Target, a winged helix-turn-helix domain-containing protein from an unclassified Nocardioides: MIEVQDIRLDPISRRTWRGSEEVNLSRKEFDLVHALMARAGEIVTRDELMRDVWHTSFWTSSKTIDVHLGWVRRKLGDDSRHPRLITTIRGEGLRFETEDHTR

Starting design, a 91-residue minibinder: RPYEEELFNVFGEEEAREAAALFSAFYYAYRQGKSAESIERAVRRKLGGLPEEAEKKLAEIRRAIEEGNEEDIQSLIFDLSLEVLSILRAQ

The two are predicted to dock like this:
Amino acid sequence: MIEVQDIRLDPISRRTWRGSEEVNLSRKEFDLVHALMARAGEIVTRDELMRDVWHTSFWTSSKTIDVHLGWVRRKLGDDSRHPRLITTIRGEGLRFETEDHTR
Amino acid sequence: RPYEEELFNVFGEEEAREAAALFSAFYYAYRQGKSAESIERAVRRKLGGLPEEAEKKLAEIRRAIEEGNEEDIQSLIFDLSLEVLSILRAQ
């Protein structure tokens, strides 16, 4: 069980919660959130995500990360403009925030 | 359409329309045939063949269909659509 802020994620059962509410994530959404939460507070590069979540480094557009991120944010109650959970670090990658800095 | 807003957030207008059109075509093929084979035919119609990465994605889609996981099916078809778009734009 990994818990950061109000998000809990169980890699064994592949279940996810936001506070007390269970959230249904697709396989790719779960793998994306898991990869970020396992390294919460660190920048995970786009190349690492393509390798570790999509298992590819070549012809698949890395823009798939951004689309799946948008879906994840919506399901977890995050906001791309003022993210509390997942921050995009331009030119580098994504970071799952250990604390809500928007308040 | 469940994916349209995110496409416009990620892509320019023309690319977003192209990605949405491909997703609609492939998802429609899935809905009509309930099979990865139906999607494969639509991919072959668009590309004139079946590149290895598209074949790998179709295998993932087939497994998701067998498992009955609709969220996974939609996500994989969308990723396939982006792969196909990338190929078309490289030509």
């Amino acid at each position: 069980m990994i818990e950061v802020q109000d998000i809990r994620l169980d890699p064994i059962s592949r279940r996810t919660w936001r506070g007390s509410e269970e959230v249904n994530l697709s396989r790719k959404e779960f793998d994306l959130v898991h990869a970020l939460m396992a390294r919460a507070g660190e920048i995970v590069t786009r190349d690492e995500l393509m390798r570790d979540v999509w298992h590819t480094s070549f012809w698949t557009s890395s823009k798939t990360i951004d689309v799946h991120l948008g879906w994840v944010r919506r399901k977890l109650g995050d906001d791309s403009r003022h993210p509390r959970l997942i921050t995009t670090i331009r030119g580098e990658g994504l970071r799952f925030e250990t604390e809500d800095h928007t308040r | 359409r469940p994916y349209e807003e995110e496409l416009f957030n990620v892509f320019g207008e023309e690319e977003a329309r192209e990605a949405a059109a491909l997703f609609s075509a492939f998802y429609y093929a899935y809905r009509q045939g309930k099979s990865a084979e139906s999607i494969e035919r639509a991919v072959r119609r668009k590309l004139g063949g079946l590149p290895e990465e598209a074949e790998k994605k179709l295998a993932e889609i087939r497994r998701a269909i067998e498992e009955g996981n609709e969220e996974d099916i939609q996500s994989l078809i969308f990723d396939l659509s982006l792969e196909v778009l990338s190929i078309l734009r490289a030509q």

The site lay on the target's helices and adjoining loops. It offered a hydrophobic patch at V67, G70 and W71, bordered by the basic R74 and K75, with the polar K63, T64, D66 and H68 nearby. It also included W54 and the following loop through S61, and the largely polar stretch from N24 to E29.

All structures here were modelled, and every effect on binding was a computed prediction rather than a measurement. Each trial was compared with the parent, the best design up to that point. The first parent was the starting design, which could not be placed reliably on the target.

## Trial 1: Q74L and E83F

The replacements Q74L and E83F, both in the binder's fifth helix, ranked higher and gave a new parent. The binder now had a definite position, with F83 lying against the target's W59, while L74 made no lasting contact with the target. Exchanging a carboxylate for an aromatic ring plausibly gave the binder a hydrophobic foothold on this loop. Leucine may also have helped by stabilizing the helix, and the two effects were not separated.

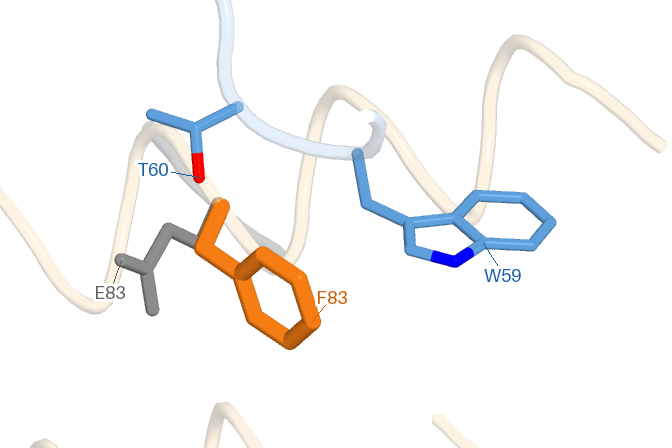
Binder replacement E83F beside target W59 and T60, with the old side chain in gray, the new one in orange and target residues in blue. Here and below, any dashes link polar atoms that lie close in one sampled model; the text counts only contacts that most of the models share.

## Trial 2: E6P

E6P, in the binder's first helix, ranked lower, and the parent was kept. The glutamate had rested against target G70 and W71 and formed a salt bridge with R74. Proline touched target V67 and W71 but gave up both the G70 contact and the ion pair. Its ring is short and uncharged, and it leaves no backbone NH for helical hydrogen bonding, so either lost contacts or a strained helix could have been responsible.

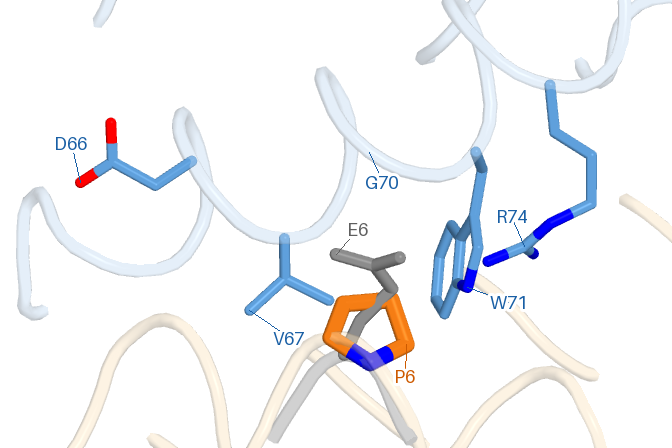
Binder replacement E6P with target D66, V67, G70, W71 and R74.

## Trial 3: R1S and Y3P

Together, R1S and Y3P at the binder's N-terminus ranked lower and were dropped. In the parent, R1 had no persistent partner on the target, whereas Y3, at the start of the first helix, leaned on target W71. The variant could not be positioned with certainty, so its contacts offered no explanation. Losing the tyrosine ring may have mattered in this parent.

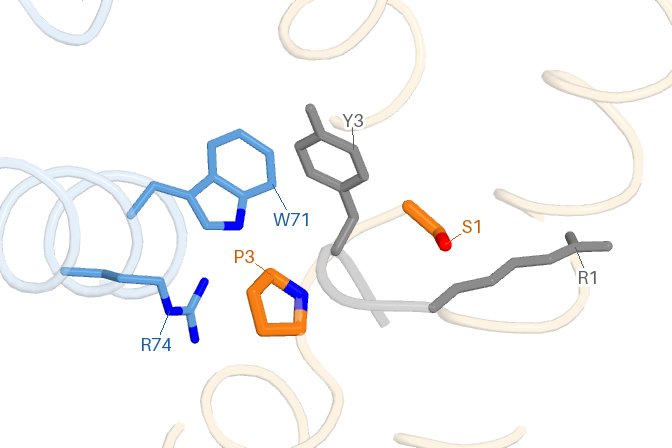
Binder replacements Y3P and R1S near target W71 and R74.

## Trial 4: Y3P and S81A

Pairing Y3P with S81A gave a design that ranked far lower, leaving the parent in place. Binder S81, in the fifth helix, had not engaged the target, and the tyrosine that met target W71 was again removed. Once more no dependable placement emerged. The drop could not be traced to particular contacts or assigned to one replacement.

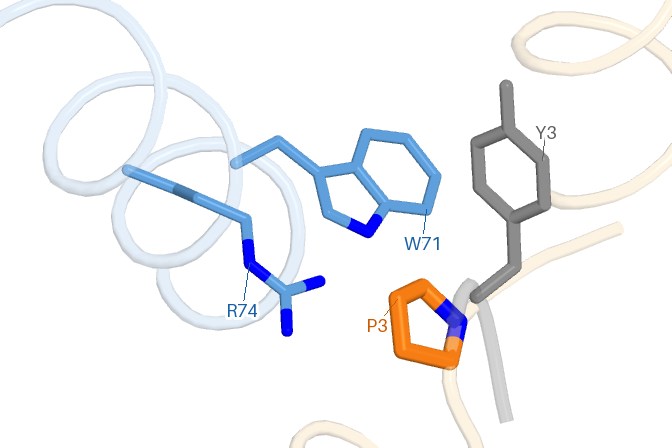
Binder replacement Y3P near target W71 and R74.

## Trial 5: Y3P, K56R and F78A

The combination of Y3P, K56R and F78A ranked higher and became the parent. This time binder P3 sat against target W71. In the fifth helix, F78 had covered target V67 and W71; the smaller A78 retained W71, while binder L82 gained a contact with V67. Position 56, in the fourth helix, stayed peripheral, grazing target T56 in place of H55.

Proline is readily accommodated in a helix's first turn, and its ring can stack on tryptophan. Removing the bulky F78 may have let the helices settle differently around the target's W71. No single replacement could be credited, but the effect of Y3P evidently depended on its company.

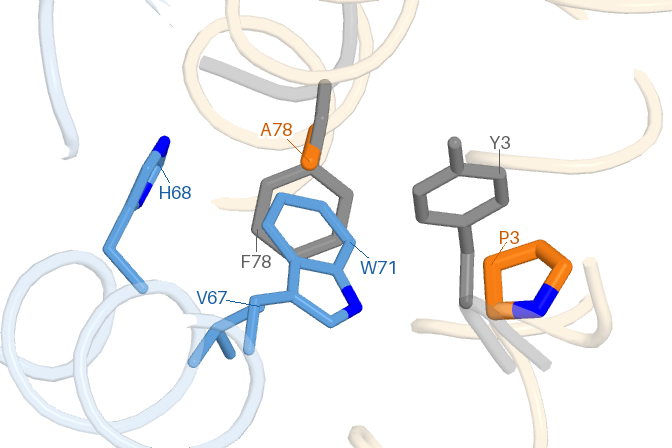
Binder replacements Y3P and F78A with target V67, H68 and W71.

## Trial 6: E71N

With E71N alone, the design ranked lower and was not carried forward. Binder E71, in the fifth helix, had touched target S26 and lain between opposite charges, forming a salt bridge with target K75 while approaching target E29. Asparagine kept only the S26 contact. In this parent, the lost attraction apparently outweighed any relief from repulsion.

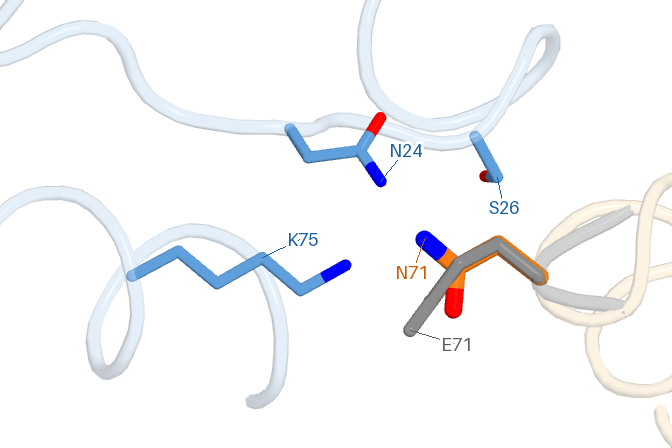
Binder replacement E71N with target N24, S26 and K75.

## Trial 7: L76M and D79S

L76M and D79S, both in the binder's fifth helix, ranked far lower and were discarded. L76 had lain against target K28, and D79 had hydrogen bonded to target W54 and T64. With both replaced, the binding position became uncertain. A carboxylate can accept hydrogen bonds from an indole NH and a hydroxyl at once, a span that serine would struggle to cover. That loss was a plausible cause, though the more flexible methionine may have contributed.

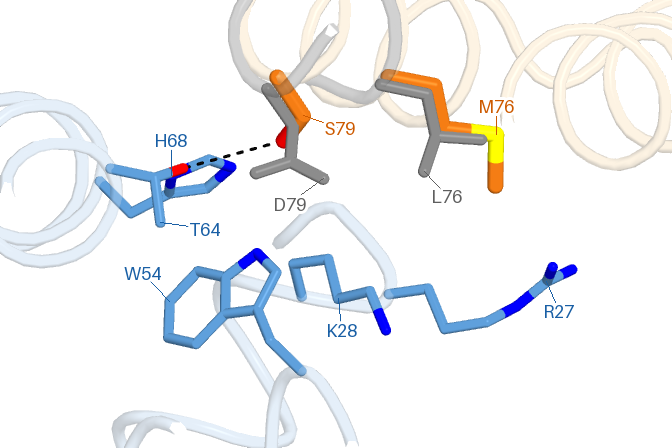
Binder replacements D79S and L76M with target R27, K28, W54, T64 and H68.

## Trial 8: L7F

The single replacement L7F, in the binder's first helix, ranked far higher and was adopted. Leucine had only brushed target V67, whereas phenylalanine settled against it. Neighboring contacts shifted too. The backbone of binder P3 gained a hydrogen bond to target W71, binder R1 came against the like-charged target R74, and binder E5 lost its salt bridge to that arginine.

The larger ring probably filled space that leucine had left open and improved the seating of the helix. The predicted gain came despite less favorable charge pairing, which suggested that nonpolar fit mattered more here.

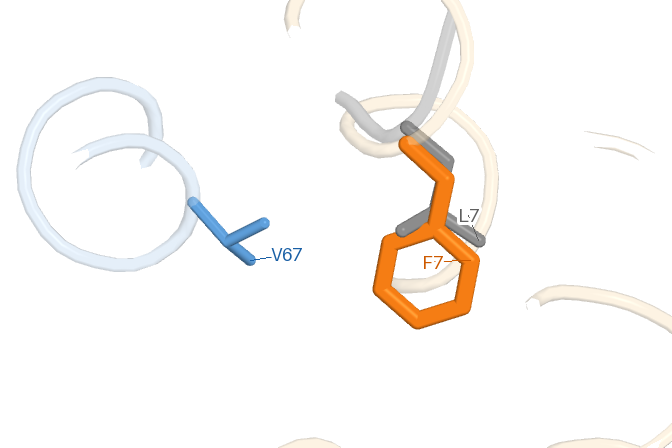
Binder replacement L7F beside target V67.

## Trial 9: E6R, L82F and S86D

A design carrying E6R, L82F and S86D ranked far lower, so the parent stood. Binder E6 had touched target V67, G70 and W71; arginine kept only W71 and brought a positive charge close to target K75. In the fifth helix, F82 added target K63 to leucine's contacts with T64 and V67. D86 exchanged serine's hydrogen bond to target T60 for one to the backbone of S61.

Binder F11 gained contacts with target D66 and V67, and binder E15 paired with target K63, but the hydrogen bond from P3 to target W71 disappeared. Charge repulsion and extra bulk may have displaced the first helix, although the blame could not be divided.

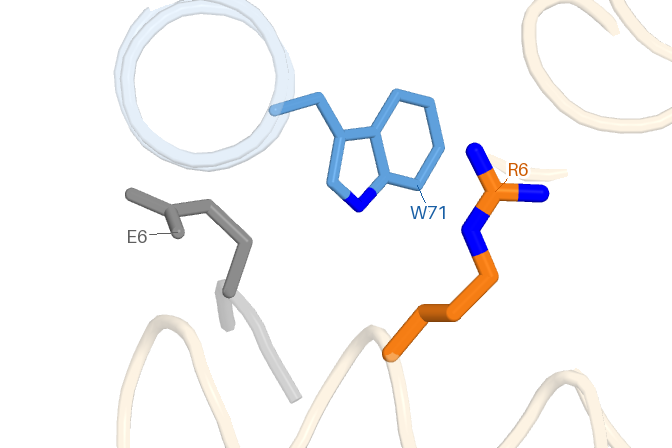
Binder replacement E6R beside target W71, with the old binder superimposed on the new pose.

## Trial 10: L82V and S86G

L82V with S86G ranked higher, and both passed into the parent. Each shortened a side chain in the binder's fifth helix. V82 kept target T64 but released V67, and G86 merely skimmed target T60, to which serine had hydrogen bonded. Elsewhere, binder E53 gained a hydrogen bond to target T56, and both E53 and F83 came against target F58. The smaller residues may have allowed a closer approach to this loop, an effect that could be ascribed only to the pair.

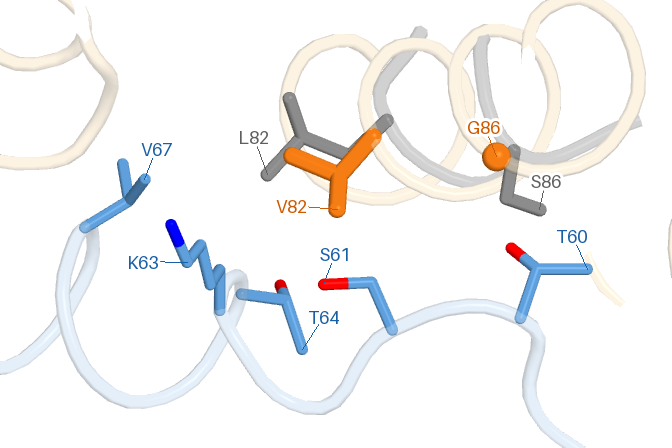
Binder replacements L82V and S86G with target T60, S61, K63, T64 and V67.

## Trial 11: V10I and V82H

The replacements V10I and V82H ranked far lower and were not retained. In the binder's first helix, V10 had fitted against target K63, D66 and V67, and isoleucine kept only the last two. H82 reached target V67 as well as T64. Binder E15 gained a salt bridge with target K63, but binder E6 lost target V67 and binder E53 lost target F58. Two larger side chains may have crowded the region, and a polar imidazole was probably a poor partner for valine.

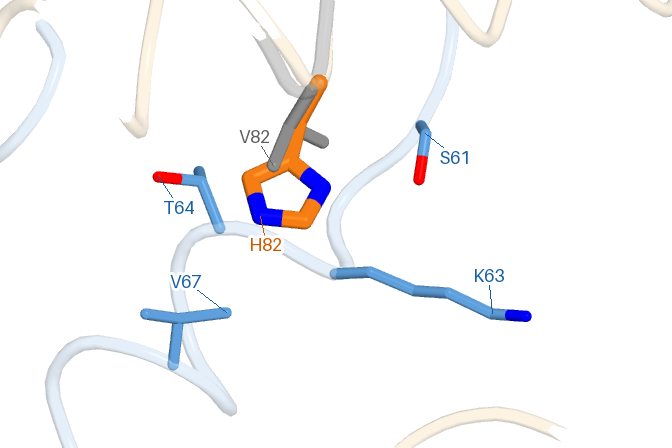
Binder replacement V82H with target S61, K63, T64 and V67.

## Trial 12: F7L and D72N

Combining F7L with D72N produced a design that ranked far lower, and the parent remained. Back at position 7, leucine again made only a glancing contact with target V67. In the binder's fifth helix, N72 preserved aspartate's hydrogen bond to the backbone of target R27, and V82 gained a contact with target K63. Given trial 8, losing phenylalanine was the likelier cause, though a cost from removing the charge at 72 could not be excluded.

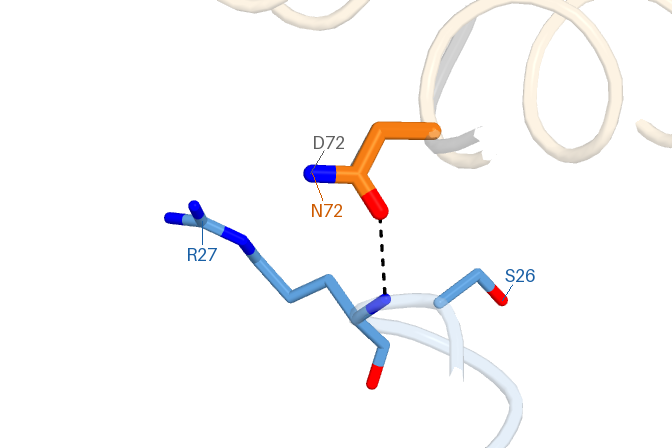
Binder replacement D72N with target S26 and R27.

## Trial 13: Y27R and E71N

Y27R together with E71N ranked about level with the parent, which was kept. Position 27, in the binder's second helix, did not engage the target in either form. N71 touched target S26, giving up both the salt bridge to target K75 and the proximity to E29, while binder I87 moved against target T60. The penalty of trial 6 did not recur, perhaps because the opposing charge effects balanced in this background.

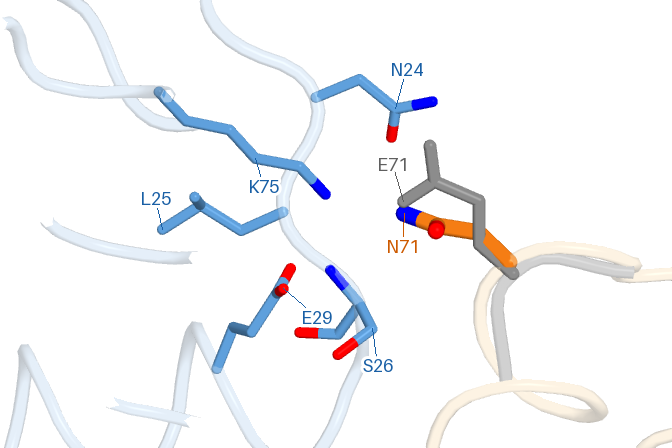
Binder replacement E71N with target N24, L25, S26, E29 and K75.

## Trial 14: R1S, I61V and E71N

The ranking was essentially unchanged by R1S, I61V and E71N, and none was adopted. Serine removed the binder's terminal arginine from the vicinity of target R74 without forming a contact of its own. Position 61, in the fourth helix, had no regular target partner before or after. N71 again traded its charged neighbors for target S26, further evidence that the salt bridge to K75 was dispensable in this setting.

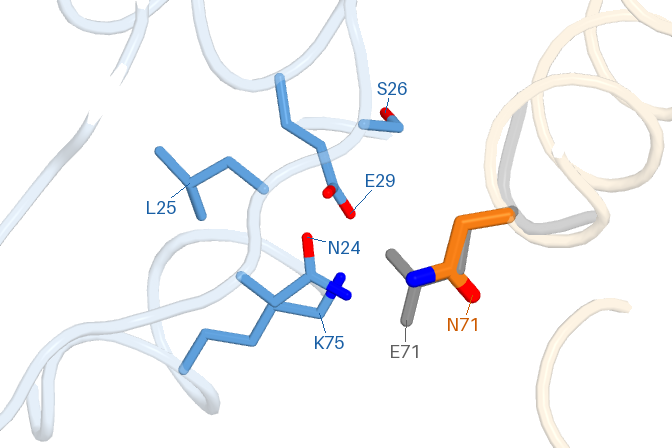
Binder replacement E71N among target N24, L25, S26, E29 and K75.

## Trial 15: F11M, E53M and G86Q

F11M, E53M and G86Q ranked lower as a set and were left behind. In the loop after the binder's first helix, M11 maintained the contact with target K63. M53 lost glutamate's hydrogen bond to target T56 and its contact with F58, and only grazed W59. Q86 reached target S61, while binder F83 lost both target F58 and its backbone hydrogen bond to T60.

Binder E15 gained a salt bridge with target K63, and binder R56 bonded to the backbone of target H55. However, binder V10 left K63, and binder K57 approached the like-charged target K28. Much of the loop contact gained in trial 10 had come undone, a plausible reason for the decline.

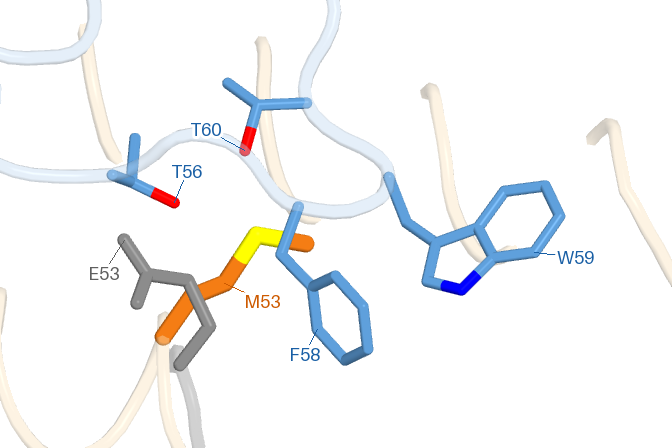
Binder replacement E53M with target T56, F58, W59 and T60.

## Trial 16: R44E and I87V

R44E and I87V made little difference to the ranking, and the parent continued. The charge reversal fell in the binder's third helix, at a position without a stable target contact. Near the end of the fifth helix, valine touched target T60 as lightly as isoleucine had. Neither position appeared to contribute much to recognition.

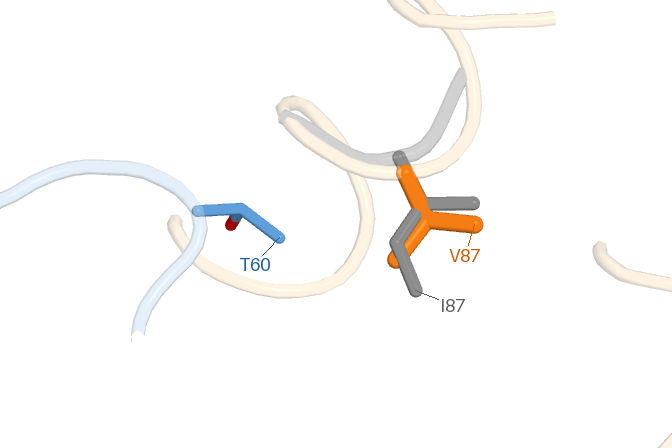
Binder replacement I87V beside target T60.

## Trial 17: E60Y and D79Y

Introducing two tyrosines, E60Y and D79Y, gave a design that ranked far lower and was set aside. Binder E60, in the fourth helix, had formed a salt bridge with target K28, whereas Y60 only brushed target H55. Y79 pressed against target W54, S61 and T64 but lacked aspartate's hydrogen bonds. Binder E53 also lost target T56 and F58, and binder A78 lost target W71. Bulk apparently could not substitute for matched polar groups. As in trial 7, D79 was not replaced alone, so its share remained an inference.

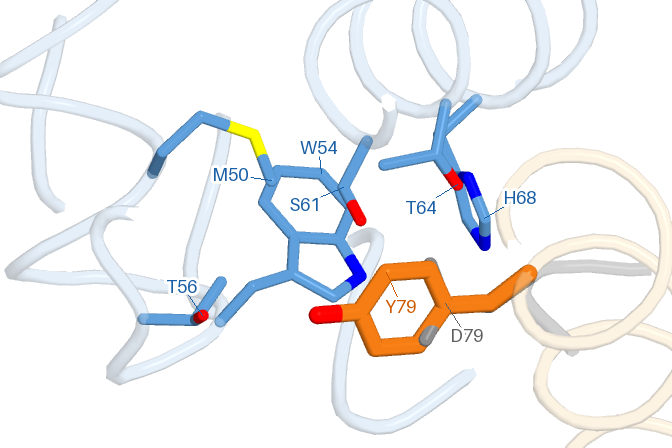
Binder replacement D79Y with target M50, W54, T56, S61, T64 and H68.

## Trial 18: R1S

On its own, R1S ranked about the same, and the parent was retained. Binder R1 had been close to target R74, and serine made no sustained contact. Removing this like-charge pairing brought no clear benefit, perhaps because a mobile, solvated terminus felt little repulsion.

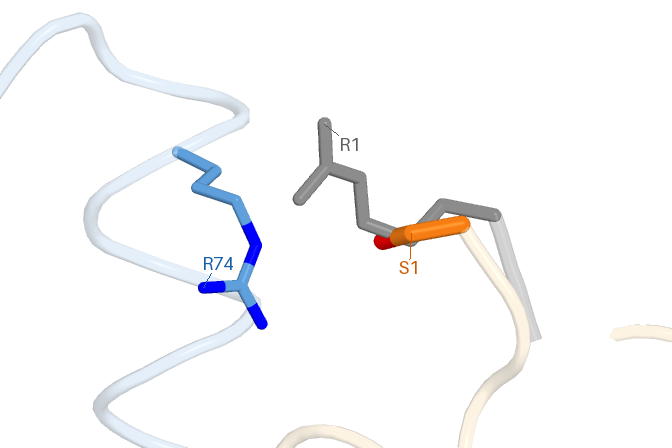
Binder replacement R1S near target R74.

## The final design

The best design overall came from trial 10: RPPEEEFFNVFGEEEAREAAALFSAFYYAYRQGKSAESIERAVRRKLGGLPEEAERKLAEIRRAIEEGNEEDILSLIADLSVFVLGILRAQ

It carried Y3P, L7F, K56R, Q74L, F78A, L82V, E83F and S86G. It ranked far higher than the starting design, and its interface was predicted with confidence.

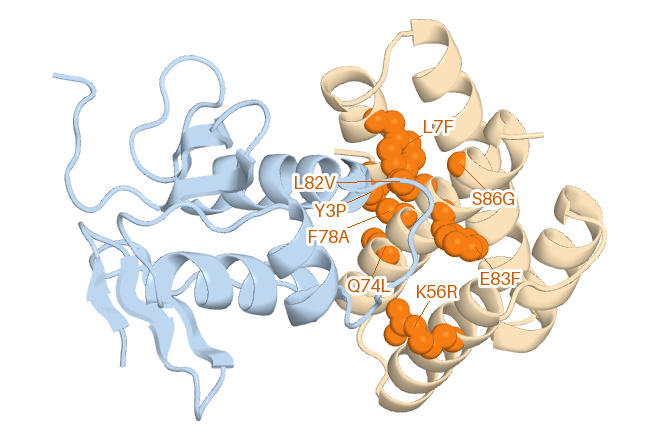
The final complex, with the target in pale blue, the binder in pale orange and side chains that differ from the start as orange spheres.

## What the target wants from a binder

The predictions favored close nonpolar packing over the target's V67 and W71. The clearest preference was for phenylalanine over leucine at binder position 7. Around it, binder P3 and A78 met target W71, E6 spanned target V67, G70 and W71, and V10 and F11 met target K63. Small residues at binder 82 and 86 were favored as a pair, with an aromatic at 83 against target F58 and T60.

The favored designs also kept acidic side chains at specific polar sites: binder D79 for target W54 and T64, E53 for target T56, E60 for target K28, and D72 for the backbone of target R27. Binder S75 hydrogen bonded to target H68, R56 bonded to the backbone of target W54, and L76 lay along target K28. Most of this support came from modelled contacts and combined replacements. Binder positions 1, 27, 44, 61 and 87 appeared tolerant, and the value of E71 depended on the background.

The predictions disfavored proline at binder position 6 and, in the combinations tried, arginine at 6, rings at 82, larger side chains at 86, and loss of the carboxylates at 53, 60 and 79. New contacts did not ensure better predicted binding when they came at the expense of the fit at the target's hydrophobic patch or its F58 loop.